Antibody Fv design against an Mth938-like domain-containing protein

The target is an Mth938-like domain-containing protein from Alphaproteobacteria; the sequence used may be only one domain of it. The binder is an antibody Fv, a heavy and a light variable domain, and both chains are numbered sequentially from their first residue.

Target sequence: MSEDKTQIIDLLKTSNKKPTVIRNHSEKGFFVDNRLYQHSIIIDTFSVRKWKLRNKKIEESDFNFLDNLNSYPELVLLGVGNIIEEPFFEIRSKMSKLSIPIEIMTTPAACRTWNVLLSEGRNSLACIKHEY

Starting design: VH: QVQLQESGPGLVKPSETLSLTCAVSGYSVSGFASLGWIRQPPGKGLEWIGSIRNDGSTKYNPSLKSRVTISVDTSKNQFSLKLSSVTAADTAVYYCAGVRSSIGLPDNWGQGTLVTVSS VL: QSVLTQPPSVSAAPGQKVTISCSGSSSNIGEETVSWYQQLPGTAPKKLIYDDDERPSGIPDRFSGSKSGTSATLGITGLQTGDEADYYCGTIDSSLGRVFGGGTKLEIK

Here is the predicted structure of the unmutated complex.
């Protein structure tokens, strides 16, 4: 996306933020904008932070951070690694109770989908497991 | 450039309501994930008072919860704090603040305004 | 008393390095990310570190953060007289909401 309009440039300056575009995912981690993150990530429009997975398997408790969010997203995108190994019923149930839609997919798919959601200006949050 | 500026009375009598407004310029109050208030008694540390999310829901410091109201006026691009039944212990510098990310602590802070509670 | 414990003060000479600790518990630092703020005399706090070890744009790399278990550390190298300030850690507590440490005064001697 080219930054060529005065209004867009002004919004970016007043926002003091660069878009959190996932440019690559490799064995070393996620390359978001111009930074390498060598771990699983929680990402929104304005920030990237470490997602501390408690165990190898993604569990309901790995989403406790949602209770303390500054705002609730329209959608949670979940990247589960290289394969989808289970239906994640407990996680889907937690999200349903919070009334937050969740889309579960592989990590490569989540990276691509995140960039699309970001380009559409969606108020989304992604939790993406680093597995390579 | 995003700026936040507190305003309100610098002196409040005990038992009355402390009322502050934060004016936001260079950015919409609606663009913040949450807006909040932090205070600092003279010579002491920072204490979170509470926050309001862009959906209108609030979270308050449990020690203050019964006395705190935070609200937003989008038409004026402002948000406010009311702290009822004040005592000398409520004397502090009051900061308004905002955070744009759904995760974390405030990025944007006002300059702070001293409010003294005294007869 | 804050649930996050910081030393009241630390001191060092210009050019040296210093660390500032922040001790919490499993209900805050153990589960949530840590931010660090610098407060220069007479000014509002300024974020130095977020997400345990990330620097906002414009913060020099001589400021660093780390976390282990329920404790966090701010490191400052190449100390300058302009670094004389109060430093606060902050995080989210499961029952108290947003919490800050008591603050550490850095003196440059």

The site combines strands and loops. One strand region offers I42, D44, S47, R49 and K50, with R35 nearby. A loop from N68 to P73 lies alongside, and S15, K17 and F46 form another edge. The surface is therefore mixed: a greasy patch at I42 and F46, a basic patch at R35, K50, K52 and R54, and a polar loop centred on N70.

In the starting design, heavy CDR-H3 did most of the work. I103 sat against I42 and R49, S101 and S102 hydrogen-bonded to D44, and several neighbours met N70. The light chain set E31 against R54 and E54 against R35.

All structures and rankings below are a computer model's predictions, and no experiment has tested them.

1. The first round joined two heavy CDR-H3 substitutions, V99L + G104T. The pair ranked worse, and the working design stayed as it was. V99 had rested against target N70, and G104 had given N70 a backbone hydrogen bond. The model found no reliable placement for the variant, so its contacts cannot be compared. Both new side chains are larger, and extra bulk beside N70 may have been poorly tolerated, though the round cannot say which substitution mattered.

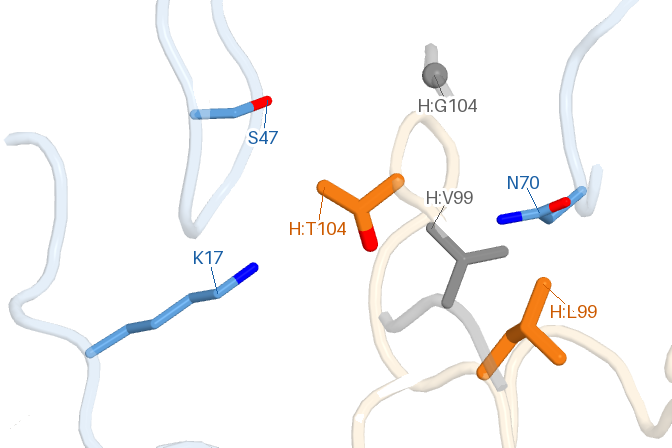
Heavy V99L and G104T near target K17, S47 and N70, with old side chains in gray, new ones in orange and target residues in blue. Throughout, dashed lines are the polar contacts of just the one model drawn; some don't hold up in repeat predictions, and the text doesn't count them.

2. Next came a single substitution in heavy CDR-H3, I103S. Predicted affinity was much lower, and the change was dropped. I103 had covered target I42 and the side of R49. Serine is smaller and polar, so it probably could not replace that greasy contact. No dependable pose came back for this variant either.

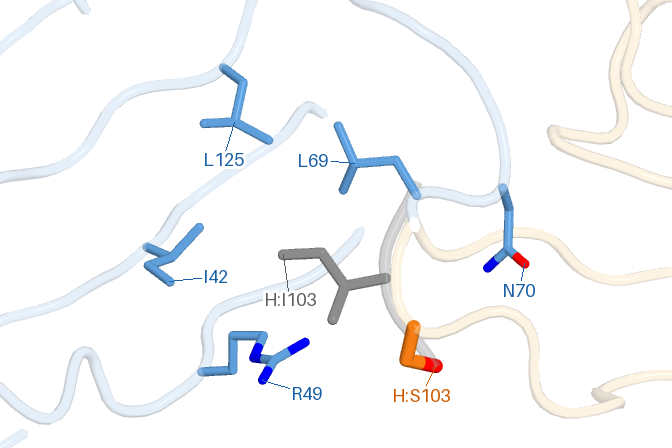
Heavy I103S, laid onto the earlier design's pose, near target I42, R49, L69, N70 and L125.

3. This round changed light CDR-L1 with E31D. It ranked better and became the working design. E31 had formed a salt bridge with target R54; the shorter D31 formed one with K52 instead. An acid facing a basic patch suits the site in both cases, so charge alone does not explain the gain, and the contacts leave the reason open.

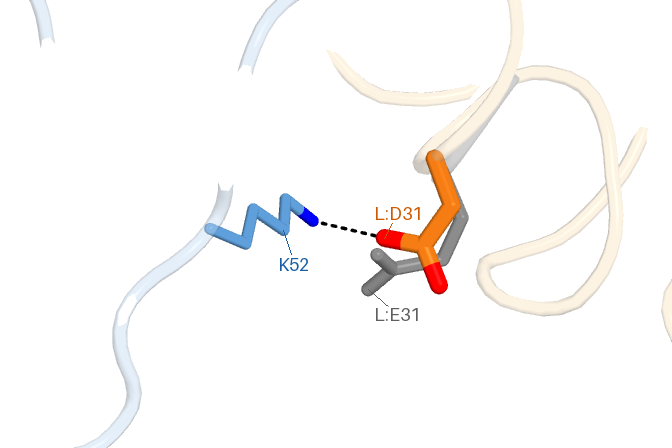
Light E31D near target K52, with the old binder laid onto the new pose.

4. Heavy CDR-H2 was altered by D55W. The substitution was predicted to weaken binding greatly, and it was not kept. D55 had sat at the rim with only marginal contact to target Y72, so little was lost by removing it. The model could not settle on a pose with W55. A plausible inference is that the large aromatic ring did not fit at this edge.

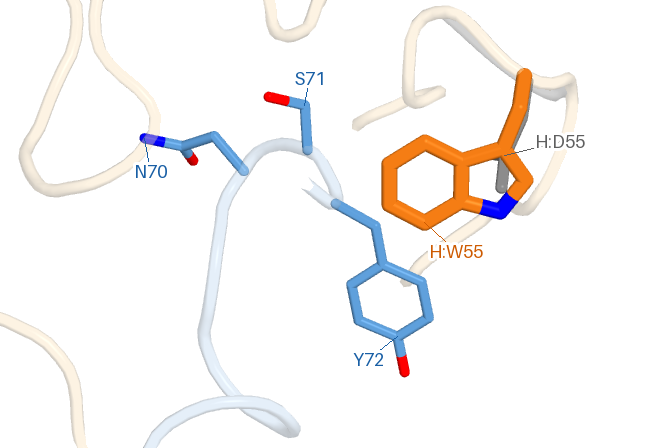
Heavy D55W near target N70, S71 and Y72.

5. The substitution here was R100Q in heavy CDR-H3. Predicted affinity was much higher, and Q100 was carried forward. R100 had reached only T14, by contact and a hydrogen bond. Q100 touched L11, S15, K17 and F46 and hydrogen-bonded to S15. Losing a positive charge close to K17 may have helped. Elsewhere S102 gained bonds to N70 and S71, while R53 and K59 in CDR-H2 gave up some of theirs.

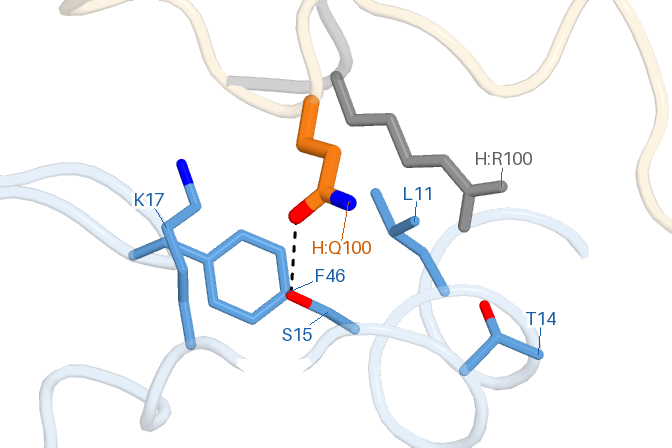
Heavy R100Q near target L11, T14, S15, K17 and F46.

6. Two light-chain substitutions were combined, T33R in CDR-L1 and S94Y in CDR-L3. Together they ranked far worse, and the working design was unchanged. T33 had rested against target R49; the R33 side chain hydrogen-bonded to the backbone of V48. Residue 94 stayed marginal to N68 before and after. Adding a positive charge beside R49 and K50 probably cost more than the new bond returned, but S94Y was never tested alone.

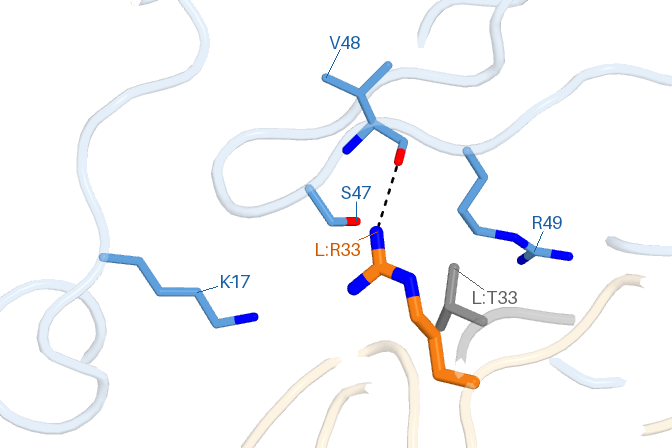
Light T33R near target K17, S47, V48 and R49.

7. Heavy CDR-H3 then took Q100N + S101G. Predicted affinity was lower, and both were discarded. N100 kept contact with S15 but lost L11, K17, F46 and the hydrogen bond to S15. G101 kept its backbone bond to N70 but no longer touched F46. The likely cause is reduced reach, since both new side chains are smaller; the two effects cannot be separated.

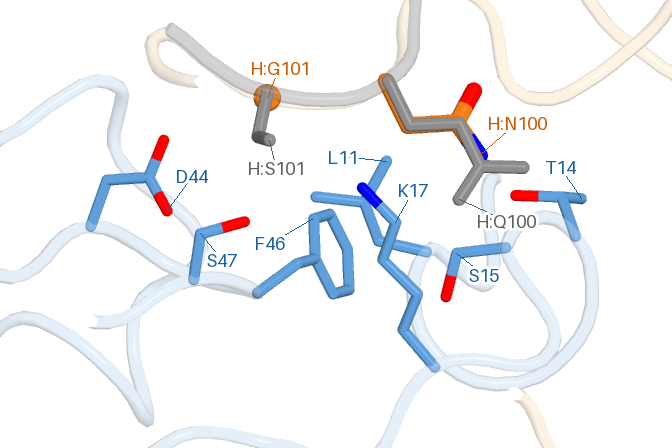
Heavy Q100N and S101G near target L11, T14, S15, K17, D44, F46 and S47.

8. This round paired Y27D in heavy CDR-H1 with I103V in CDR-H3. The pair ranked worse and was set aside. Y27 had touched D10 and L11, and its side chain had bonded to the backbone of Q7; D27 made only glancing contact with T14 and S15. V103 kept R49 and gained F65, but lost I42, D44 and S47. The binder also shifted in its pose. Valine's smaller surface may be part of the reason, alongside the loss at 27.

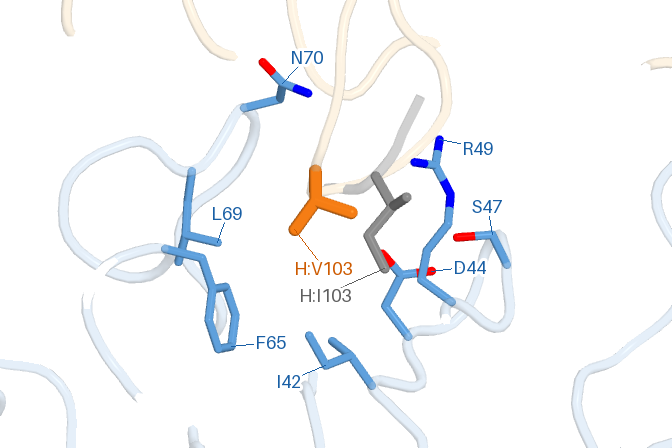
Heavy I103V near target I42, D44, S47, R49, F65, L69 and N70.

9. Position 100 of the heavy chain changed again, this time by Q100E. The substitution was predicted to weaken binding, and Q100 was retained. E100 formed a salt bridge with target K17 but left L11, S15 and F46, and the pose shifted, taking Y27 away from Q7, D10 and L11. Since glutamate is about the size of glutamine, its charge is the likely problem: one new ion pair apparently did not repay the lost contacts.

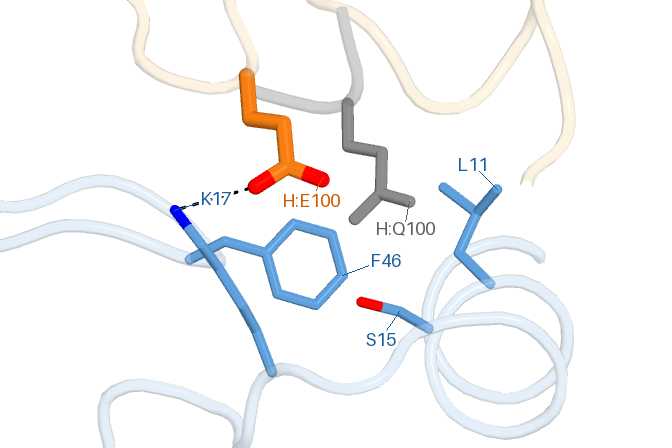
Heavy Q100E near target L11, S15, K17 and F46.

10. Two more heavy CDR-H3 substitutions came together, S102H + D107Y. They ranked worse, and neither was kept. H102 stayed bonded to D44, N70 and S71 and added contacts to P73 and N123. Y107, by contrast, had no lasting contact, whereas D107 had formed a salt bridge with K17. Losing that charge pair may have outweighed the histidine's gains, though the combination leaves this unproven.

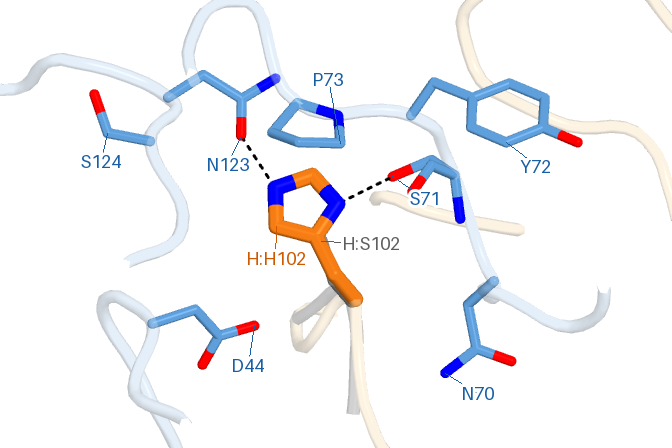
Heavy S102H near target D44, N70, S71, Y72, P73, N123 and S124.

11. The next pair was heavy S30N in CDR-H1 and light G30L in CDR-L1. Predicted affinity was lower, and the working design stood. Heavy residue 30 remained at the fringe near Q7, with slight added contact to L11. Light G30 had given K52 a backbone hydrogen bond, which L30 lost without steady contact in return. A greasy leucine has little to offer a lysine, which may explain part of the result.

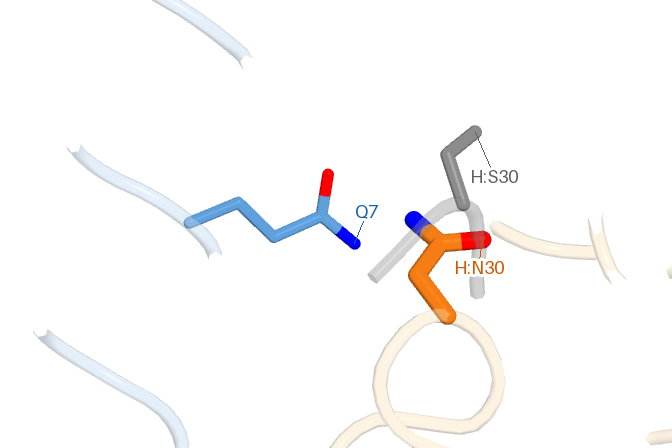
Heavy S30N near target Q7.

12. Heavy A33W in CDR-H1 was joined with S101D in CDR-H3. The pair ranked far worse and was rejected. A33 had sat snugly on N70, while S101 had touched F46 and bonded to N70 through its backbone. No trustworthy pose emerged. Tryptophan is far bulkier than alanine, so crowding at N70 is one possible cause, but S101D could equally be to blame.

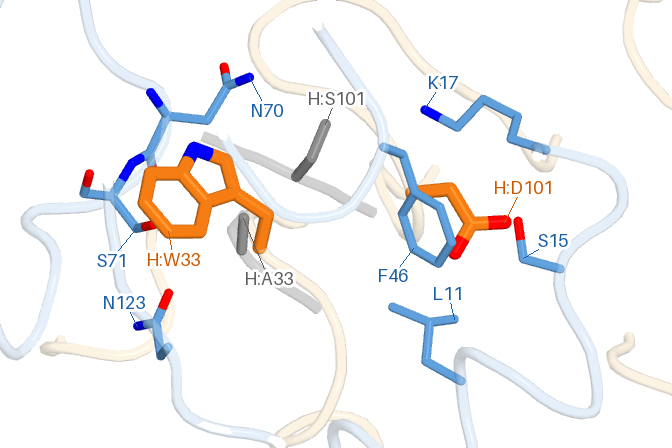
Heavy A33W and S101D, laid onto the earlier design's pose, near target L11, S15, K17, F46, N70, S71 and N123.

13. Light CDR-L3 received I92Y + S94N. Together they were predicted to weaken binding, and I92 and S94 remained. Y92 still covered N68 and even added a hydrogen bond to it, while N94 lost the slight contact S94 had made. The pose shifted, and heavy Y27 lost its bond to Q7. The local contacts do not explain the drop.

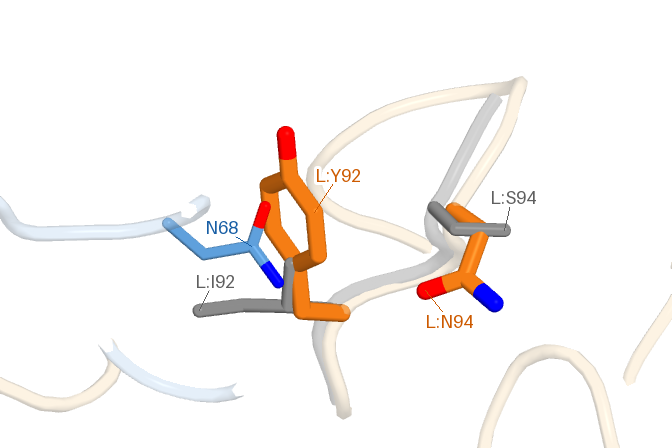
Light I92Y and S94N near target N68, with the old binder laid onto the new pose.

14. Heavy Y27E in CDR-H1 was combined with S102M in CDR-H3. The pair ranked better and became the working design. E27 gave up Y27's contacts with Q7, D10 and L11. M102 lost the serine's bonds to S71 but kept its backbone bonds to D44 and N70, and its side chain covered P73, N123 and L125. That added greasy surface may account for the gain, although Y27E was not tested separately.

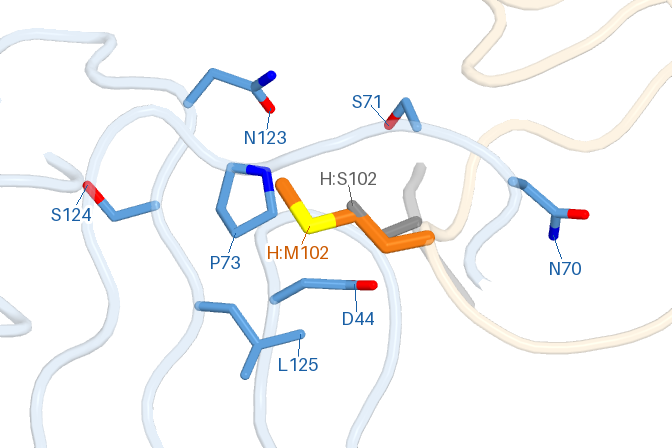
Heavy S102M near target D44, N70, S71, P73, N123, S124 and L125.

15. The substitution in this round was heavy Q100G. Predicted affinity was much lower, and Q100 stayed. Q100 had rested on F46; G100, with no side chain, left only traces of contact with K17 and F46. S101 also lost a bond to D44, and light D51 lost its contacts with K50. Missing side-chain cover at F46 is a likely contributor.

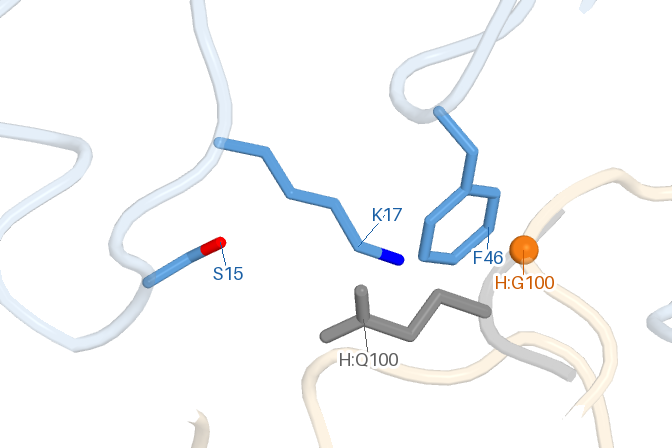
Heavy Q100G near target S15, K17 and F46.

The working design after this round was the best overall and ranked far better than the start. It carries heavy Y27E, R100Q and S102M, and light E31D.

Final design: VH: QVQLQESGPGLVKPSETLSLTCAVSGESVSGFASLGWIRQPPGKGLEWIGSIRNDGSTKYNPSLKSRVTISVDTSKNQFSLKLSSVTAADTAVYYCAGVQSMIGLPDNWGQGTLVTVSS VL: QSVLTQPPSVSAAPGQKVTISCSGSSSNIGDETVSWYQQLPGTAPKKLIYDDDERPSGIPDRFSGSKSGTSATLGITGLQTGDEADYYCGTIDSSLGRVFGGGTKLEIK

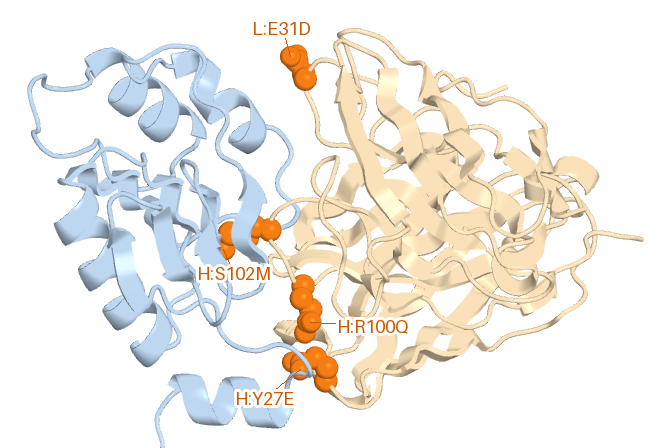
The whole final complex, with the target in pale blue, the binder in pale orange and the side chains that differ from the start as orange spheres.

What the target wants, as far as the predictions favor it, is a heavy CDR-H3 that fills the site closely. Position 103 needs a full-sized greasy side chain against I42 and R49: serine fared far worse, and valine did worse in a pair. Position 100 favors a neutral, mid-length polar residue. Glutamine outranked arginine, glutamate and glycine, and also asparagine when that came with S101G. Methionine at 102 looks favorable beside P73, N123 and L125, but it arrived with Y27E, so its share is uncertain. An acid at 107 can pair with K17.

Around N70, small residues at heavy 33, 99 and 104 are the safer choice, since larger ones appeared only in losing pairs. Tryptophan at heavy 55 is best avoided. On the light chain, acids at 51 to 54 suit the basic patch of R35, K50 and K52. Aspartate at 31 was favored too, though it makes no listed contact in the final model. Added positive charge at light 33 and a greasy residue at light 30 look unwise, with the caution that each was tried only alongside another substitution.